Substitutions in a helical minibinder against a flavin reductase family protein

The starting design is an 83-residue minibinder that lays its third and fourth helices across a patch of helix, strand and loop on the target, a flavin reductase family protein. Every structure and binding outcome here is computed, and none comes from experiment.

Target sequence: MSKEEFMKIISPRQVVLVTTRAFVNGKEIDNIIPVAWHSPLSFDPEMYGIVIGKTRYSCELIRKAGSFVINFISAEYKDDVLFCGTHSGRDVDKFTETRFEKENAEAIDCTRIKQALGFLECEVVNELDVGDHVLFIGKVVNEGFKAEGKRLFHLGGDKFAIC

Starting binder: NEDVKRAAEELIRRVEGDESLNEVEKDDRKASPEDAKRFKELLREAEEAFDALTGDDERSRELRRQLAKQMQRLRKWLRRSER

The predicted pose of the binder on its target:
Amino acid sequence: MSKEEFMKIISPRQVVLVTTRAFVNGKEIDNIIPVAWHSPLSFDPEMYGIVIGKTRYSCELIRKAGSFVINFISAEYKDDVLFCGTHSGRDVDKFTETRFEKENAEAIDCTRIKQALGFLECEVVNELDVGDHVLFIGKVVNEGFKAEGKRLFHLGGDKFAIC
Amino acid sequence: NEDVKRAAEELIRRVEGDESLNEVEKDDRKASPEDAKRFKELLREAEEAFDALTGDDERSRELRRQLAKQMQRLRKWLRRSER
């Protein structure tokens, strides 16, 4: 099965934006990464998993931060989401280059996206190396539901759906 | 490196046992200026210990995760105290 066929059979997948805040070389870094590989893991305690490539800047940042926020974003922000996915936080400040505005998380030292439809504030309680990715297991320590909206779904390659 | 691992373990215990930081989680109060200065130093030490743990073994990964948890606690408290 080709990589293209693999991506087709495992799709569609909702794209969420993961934010994290870490200190690197004495500088505070707030970063955003779109993630399609994520899942609820447990109801009691409430846990959520995200899968991040080992070479991504966000992987380094989440390991160091010990926390992250999952932001559920309206499909109307598709272009901003794509910008976040095609640029590294090593090179640009993604908040200044997109319509996303910062707000402070309540339960952890992390940023949230003000425009999110909802959010999960997570403390990392474990991580697993899974080949070329890391599975971060987050305990949900705060959450919010702000609004309903259509979501962006990745279909493989550069293709997306709205539902 | 066992010396790096022992230093990380000792620092983790020092932060876990810090009474002022533990009271943050209980009472949601501001640190004194003296405690805030000490928390900043603990945070710096924890970041150095984290960066010094370069191994891929299970113990190094676990120690980095524990340090990150303590650093998150320190950052949260410091940020609240700056407001």

From the binder's helix 3, Phe50 rests against the target's Arg63 and Lys64, and Asp51 forms a salt bridge with that lysine. On helix 4, Arg65 meets the target's Val125 and Asn126, Gln72 touches its Ile108, and Arg75 reaches its Phe23, Ala65 and Asp109. Binder Lys76 and Arg80 hydrogen-bond to the target's backbone at Ala107 and Glu106, respectively, while Arg79 pairs with its Glu28 and Asp109.

Each candidate adds substitutions to the incumbent, the best design so far, and is compared with it.

Does Leu42Ile + Ala68Arg + Gln72Leu + Glu82Arg leave predicted binding better or worse? Far worse, and no reliable placement emerges. Binder Leu42 and Glu82 had no lasting target contact, Gln72 touched the target's Ile108, and Ala68 only grazed its Arg63 to Gly66. A long, positive arginine at 68 may be crowded and repelled there, but the substitutions cannot be judged separately.

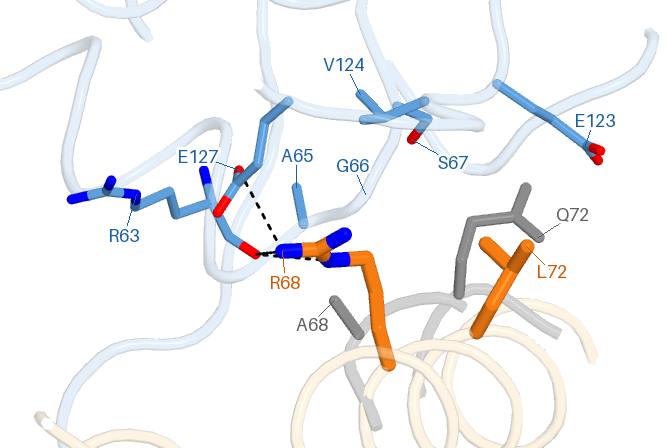
Ala68Arg and Gln72Leu near target Arg63, Ala65 and Ser67, with old side chains gray, new ones orange and target residues blue. Each close-up shows one of several predicted models, with close polar atoms joined by dashes; only those that persist from model to model count as bonds in the text.

Should we expect Arg79Trp to boost binding? No, expect a steep decline, with no dependable docking. Although it lies near the target's positive Arg21, this helix 4 arginine bridges the acidic Glu28 and Asp109. Tryptophan is bulky and uncharged, so losing those salt bridges is a likely cause.

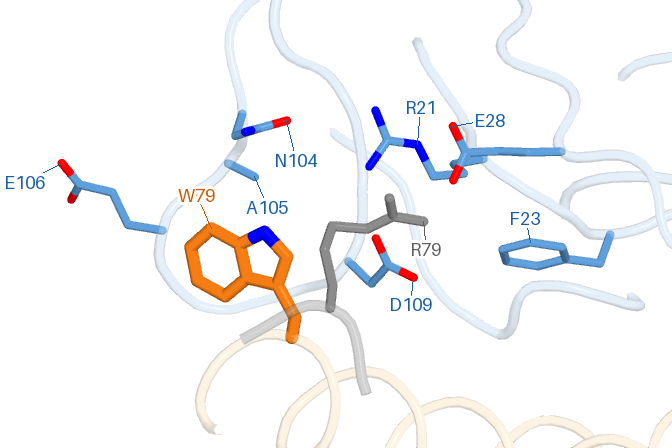
Arg79Trp beside target Arg21, Glu28 and Asp109.

Is predicted binding weaker or stronger with Arg65Leu? Stronger, and this becomes the incumbent. The helix 4 arginine touched the target's Val125 and Asn126 and hydrogen-bonded to the Val125 backbone, whereas leucine keeps only the Asn126 contact. The contacts alone do not explain the gain, though a nonpolar side chain may be cheaper to bury against this valine-rich strand.

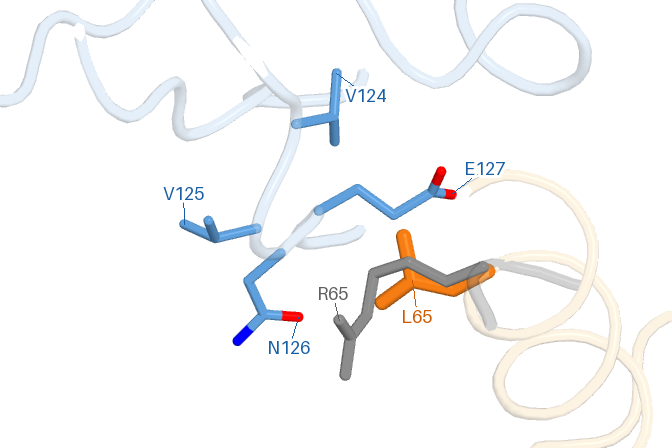
Arg65Leu beside target Val124, Val125 and Asn126.

Will modelled binding be better or worse with Arg75Met + Lys76Leu? Better, and both are carried forward. Met75 keeps arginine's contacts with the target's Phe23 and Asp109 and adds Arg21 and Ala22. Leu76 gives up a backbone hydrogen bond but spreads from the target's Ala107 onto Ile108 and Asp109. On helix 3, binder Leu43 gains the target's Phe23, and Glu47 its Val24 and Asn25. Broader nonpolar packing plausibly helps, though the credit belongs to the pair.

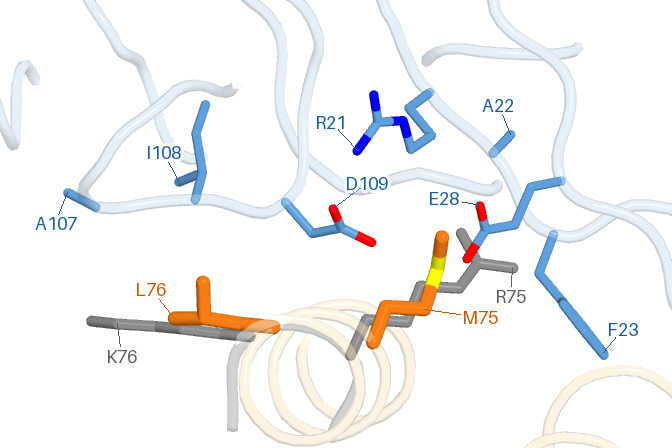
Arg75Met and Lys76Leu with target Phe23, Ala107, Ile108 and Asp109.

Is a boost in binding likely from Met75Lys + Arg79Leu? No, a severe drop is predicted, and the binder's position becomes uncertain. Lysine puts a charge where methionine lay against the target's Phe23, while leucine cannot pair with its Glu28 and Asp109. Either could hurt, and Arg79Trp suggests that losing the arginine may be enough.

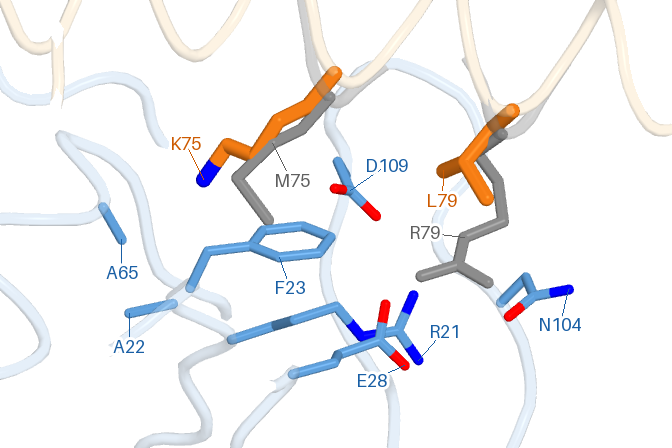
Met75Lys and Arg79Leu among target Arg21, Phe23, Glu28 and Asp109.

Weaker or stronger in the model: the binder with Leu76Ile + Arg80Thr? Much weaker. Where leucine covered the target's Ala107 to Asp109, isoleucine reaches only Asp109, and threonine loses arginine's hydrogen bond to the target's Glu106 backbone. Binder Asp56 also ends up near the like-charged target Asp129. Helix 4 seems to lose its hold on the loop, through either substitution or both.

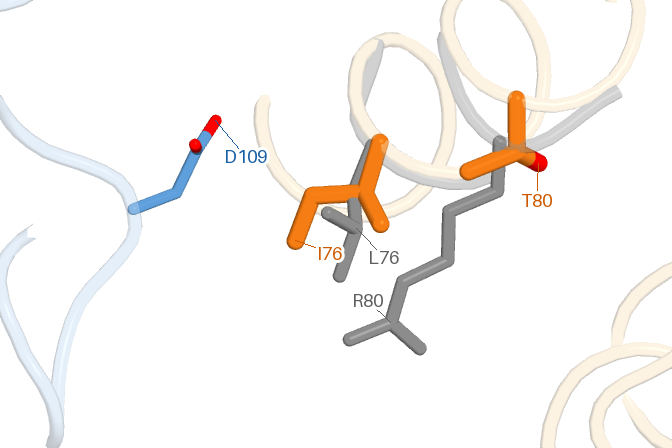
Leu76Ile and Arg80Thr near target Asp109, with the old binder overlaid on the new pose.

Does Gln72Asn make for better or worse predicted binding? Neither, as it looks about equal, and the incumbent stays. The shorter amide trades the target's Ile108 for hydrogen bonds to its Ser67 and Asp109 backbone. Meanwhile binder Leu76 slips off the target's Ala107 and Ile108, so gains and losses may cancel.

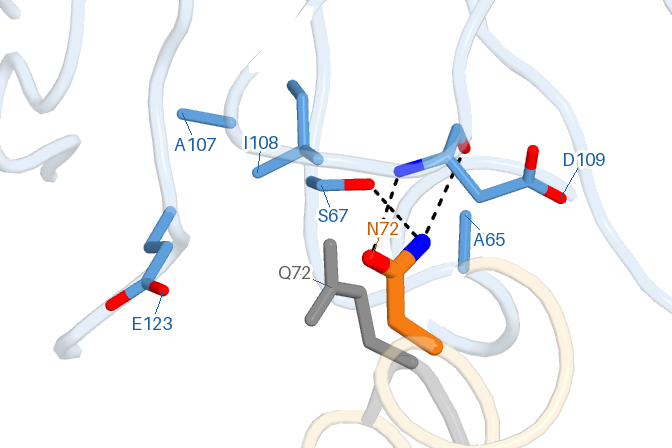
Gln72Asn with target Ser67, Ile108 and Asp109.

Can we expect Phe50Ile + Leu76Arg to improve binding? No, expect a large decline. Lacking the ring, Ile50 keeps the target's Lys64 but loses Arg63. Arg76 merely brushes the target's Asp109, where leucine had covered the loop. Binder Glu47 and Asp56 also approach the target's acidic Glu60 and Asp129, so lost packing and repulsion may both contribute.

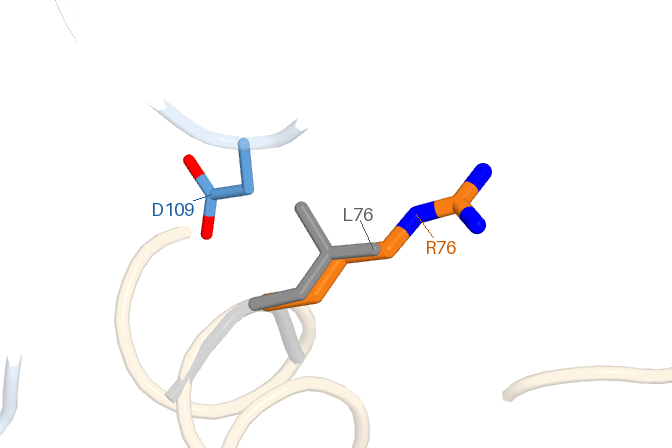
Leu76Arg near target Asp109, with the old binder overlaid on the new pose.

Is the binder predicted to hold more weakly or more strongly with Glu47Ala + Phe50Trp? More weakly. Glu47 touched the target's Phe23 and Val24, hydrogen-bonded to its Asn25 and Gly26 backbone, and formed a salt bridge with its Lys64. Alanine retains only Phe23. Trp50 still meets the target's Arg63 and Lys64, which points toward the lost polar contacts, although the larger ring may share the blame.

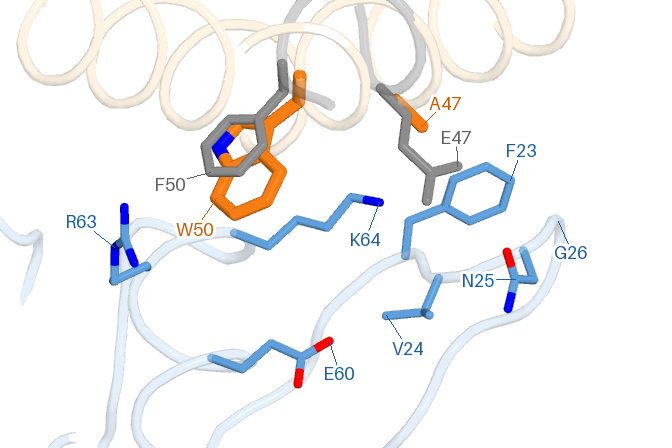
Glu47Ala and Phe50Trp with target Phe23, Asn25, Arg63 and Lys64.

Does computed binding get better or worse with Phe50Tyr + Gln72Asn + Met75Arg + Leu76Lys? Considerably worse. Tyr50 loses the target's Arg63, while Asn72 again bonds to its Ser67 and Asp109. Arg75 gives up the target's Arg21 and Ala22, and Lys76 trades leucine's broad coverage for Ala107 contact and backbone hydrogen bonds. Binder Leu43 and Glu47 also leave the target's Phe23. The added hydrogen bonds apparently cannot replace the packing.

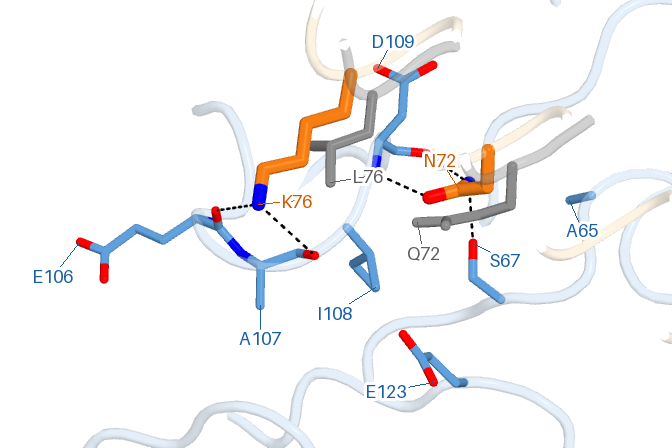
Gln72Asn and Leu76Lys with target Ser67, Glu106, Ala107 and Asp109.

Should Phe50Tyr + Leu76Lys be expected to boost binding? No, a sharp fall is predicted. Tyrosine here keeps both of phenylalanine's partners, but Lys76 meets only the target's Asp109, through packing and a backbone hydrogen bond. Losing leucine's cover of the target's Ala107 and Ile108 is the more visible cost, though tyrosine's hydroxyl is not cleared.

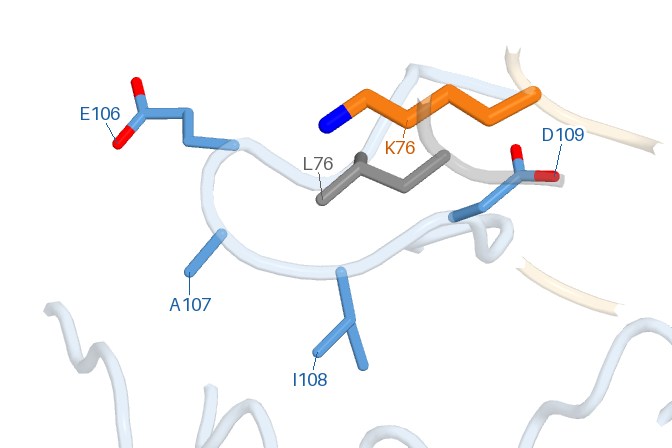
Leu76Lys beside target Glu106, Ala107, Ile108 and Asp109.

Weaker or stronger, by prediction: the binder with Glu47Arg + Phe50Ser? Far weaker, with no trustworthy complex. Both helix 3 positions faced the target's Lys64. Arginine probably turns attraction into repulsion, while serine removes the ring that lay against that lysine and the target's Arg63.

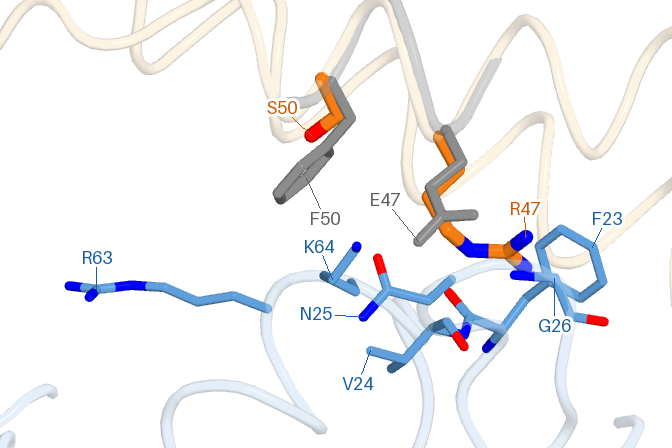
Glu47Arg and Phe50Ser near target Phe23, Arg63 and Lys64, with the variant overlaid on the earlier design's pose.

Does Leu76Val + Arg79Glu leave modelled binding better or worse? Much worse, and the binder finds no convincing position. Valine has less reach than leucine toward the target's Ala107 to Asp109 loop. Glutamate puts a negative charge where arginine paired with the target's Glu28 and Asp109, which probably repels both.

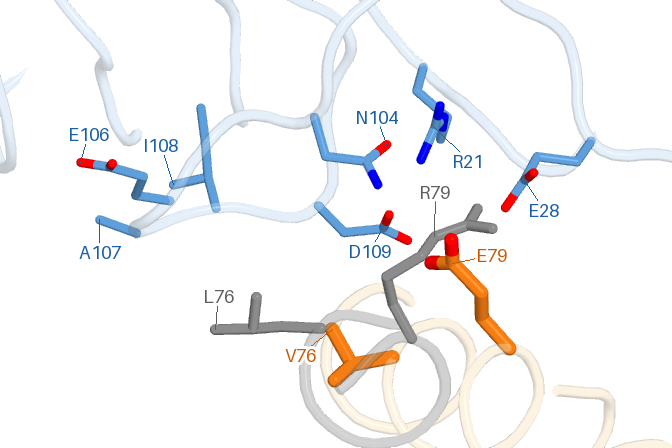
Leu76Val and Arg79Glu with target Glu28, Ala107, Ile108 and Asp109.

Should we anticipate a gain in binding from Leu43Arg + Arg44Met + Glu47Gln + Arg79Gly? No, expect a heavy loss, with the docking unresolved. Binder Leu43, Arg44 and Glu47 all touched the target's Phe23, and glutamine lacks the charge that paired with its Lys64. Glycine removes the Arg79 salt bridges and may loosen helix 4. No single cause can be isolated.

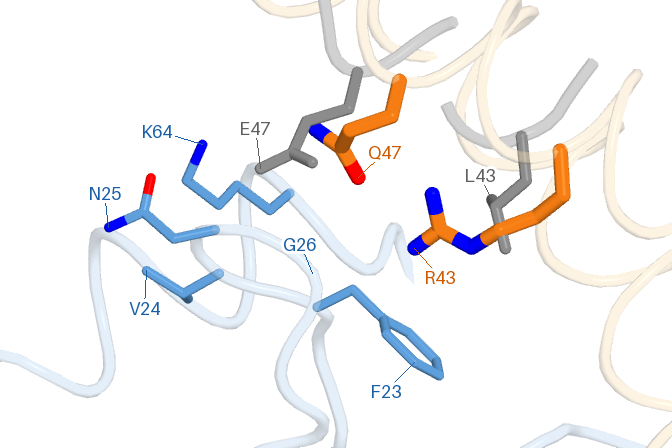
Leu43Arg and Glu47Gln near target Phe23, Val24 and Lys64.

Is predicted binding weaker or stronger with Asp51Tyr? Far weaker, and no arrangement can be trusted. This substitution alone replaces the helix 3 salt bridge to the target's Lys64 with a large neutral ring. The cause could be lost charge, added bulk or both.

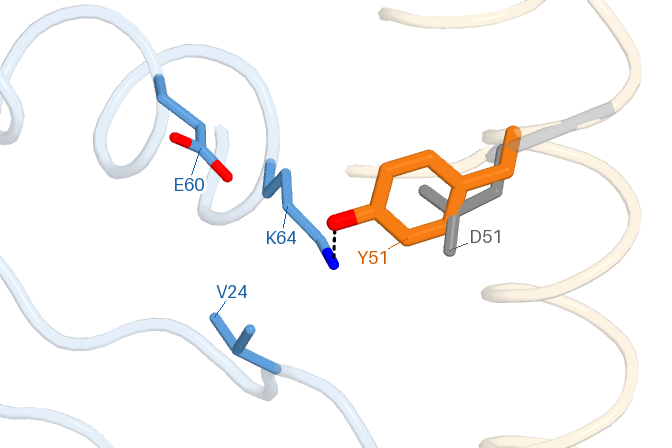
Asp51Tyr beside target Val24, Glu60 and Lys64.

Is binding predicted to be better or worse with Glu47Ser + Glu48Ala + Gln72Asn + Trp77Gln? Better, and all are kept. Ser47 gives up glutamate's contacts with the target's Val24 to Gly26, but still touches its Phe23 and hydrogen-bonds to its Lys64, which alanine could not do. Asn72 bonds to the target's Ser67 and Asp109 backbone, and binder Ala68 and Met71 now rest against its Lys64. Binder positions 48 and 77 have no lasting target contact before or after. Since Gln72Asn alone changed little, the gain presumably needs some of the other substitutions.

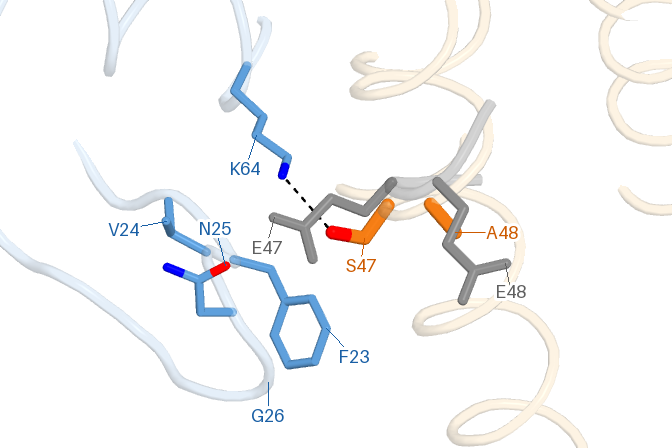
Glu47Ser and Glu48Ala near target Phe23, Asn25 and Lys64.

That candidate is the best overall, with a confidently modelled interface and far better predicted binding than the start. It carries Glu47Ser + Glu48Ala + Arg65Leu + Gln72Asn + Arg75Met + Lys76Leu + Trp77Gln.

Final binder: NEDVKRAAEELIRRVEGDESLNEVEKDDRKASPEDAKRFKELLREASAAFDALTGDDERSRELRLQLAKQMNRLMLQLRRSER

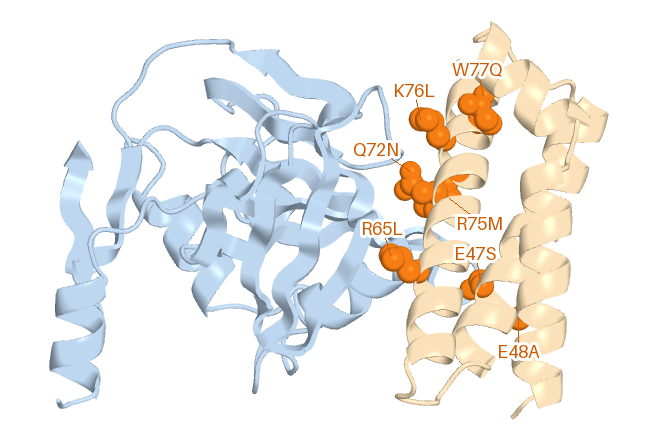
The whole final complex, with the target pale blue, the binder pale orange and side chains that differ from the start as orange spheres.

The predictions favor nonpolar packing held in place by particular charges. The clearest needs are binder Arg79, facing the target's Glu28 and Asp109, and Asp51, facing its Lys64. They also favor leucine at binder position 65 against the target's Val124 and Val125, methionine at 75 against its Phe23, and leucine at 76 against its Ile108 and Asp109.

With less certainty, since these changed only in groups, they favor keeping binder Phe50 against the target's Arg63 and Lys64, Arg80 at its Glu106 backbone, and a small residue at 68. Binder position 47 appears to suit a polar partner for the target's Lys64, either serine or glutamate, and 72 accepts glutamine or asparagine. The predictions argue against replacing Arg79, putting a bulky neutral ring at 51, using charged or beta-branched residues at 76, and bringing positive charge toward the target's Arg63 and Lys64.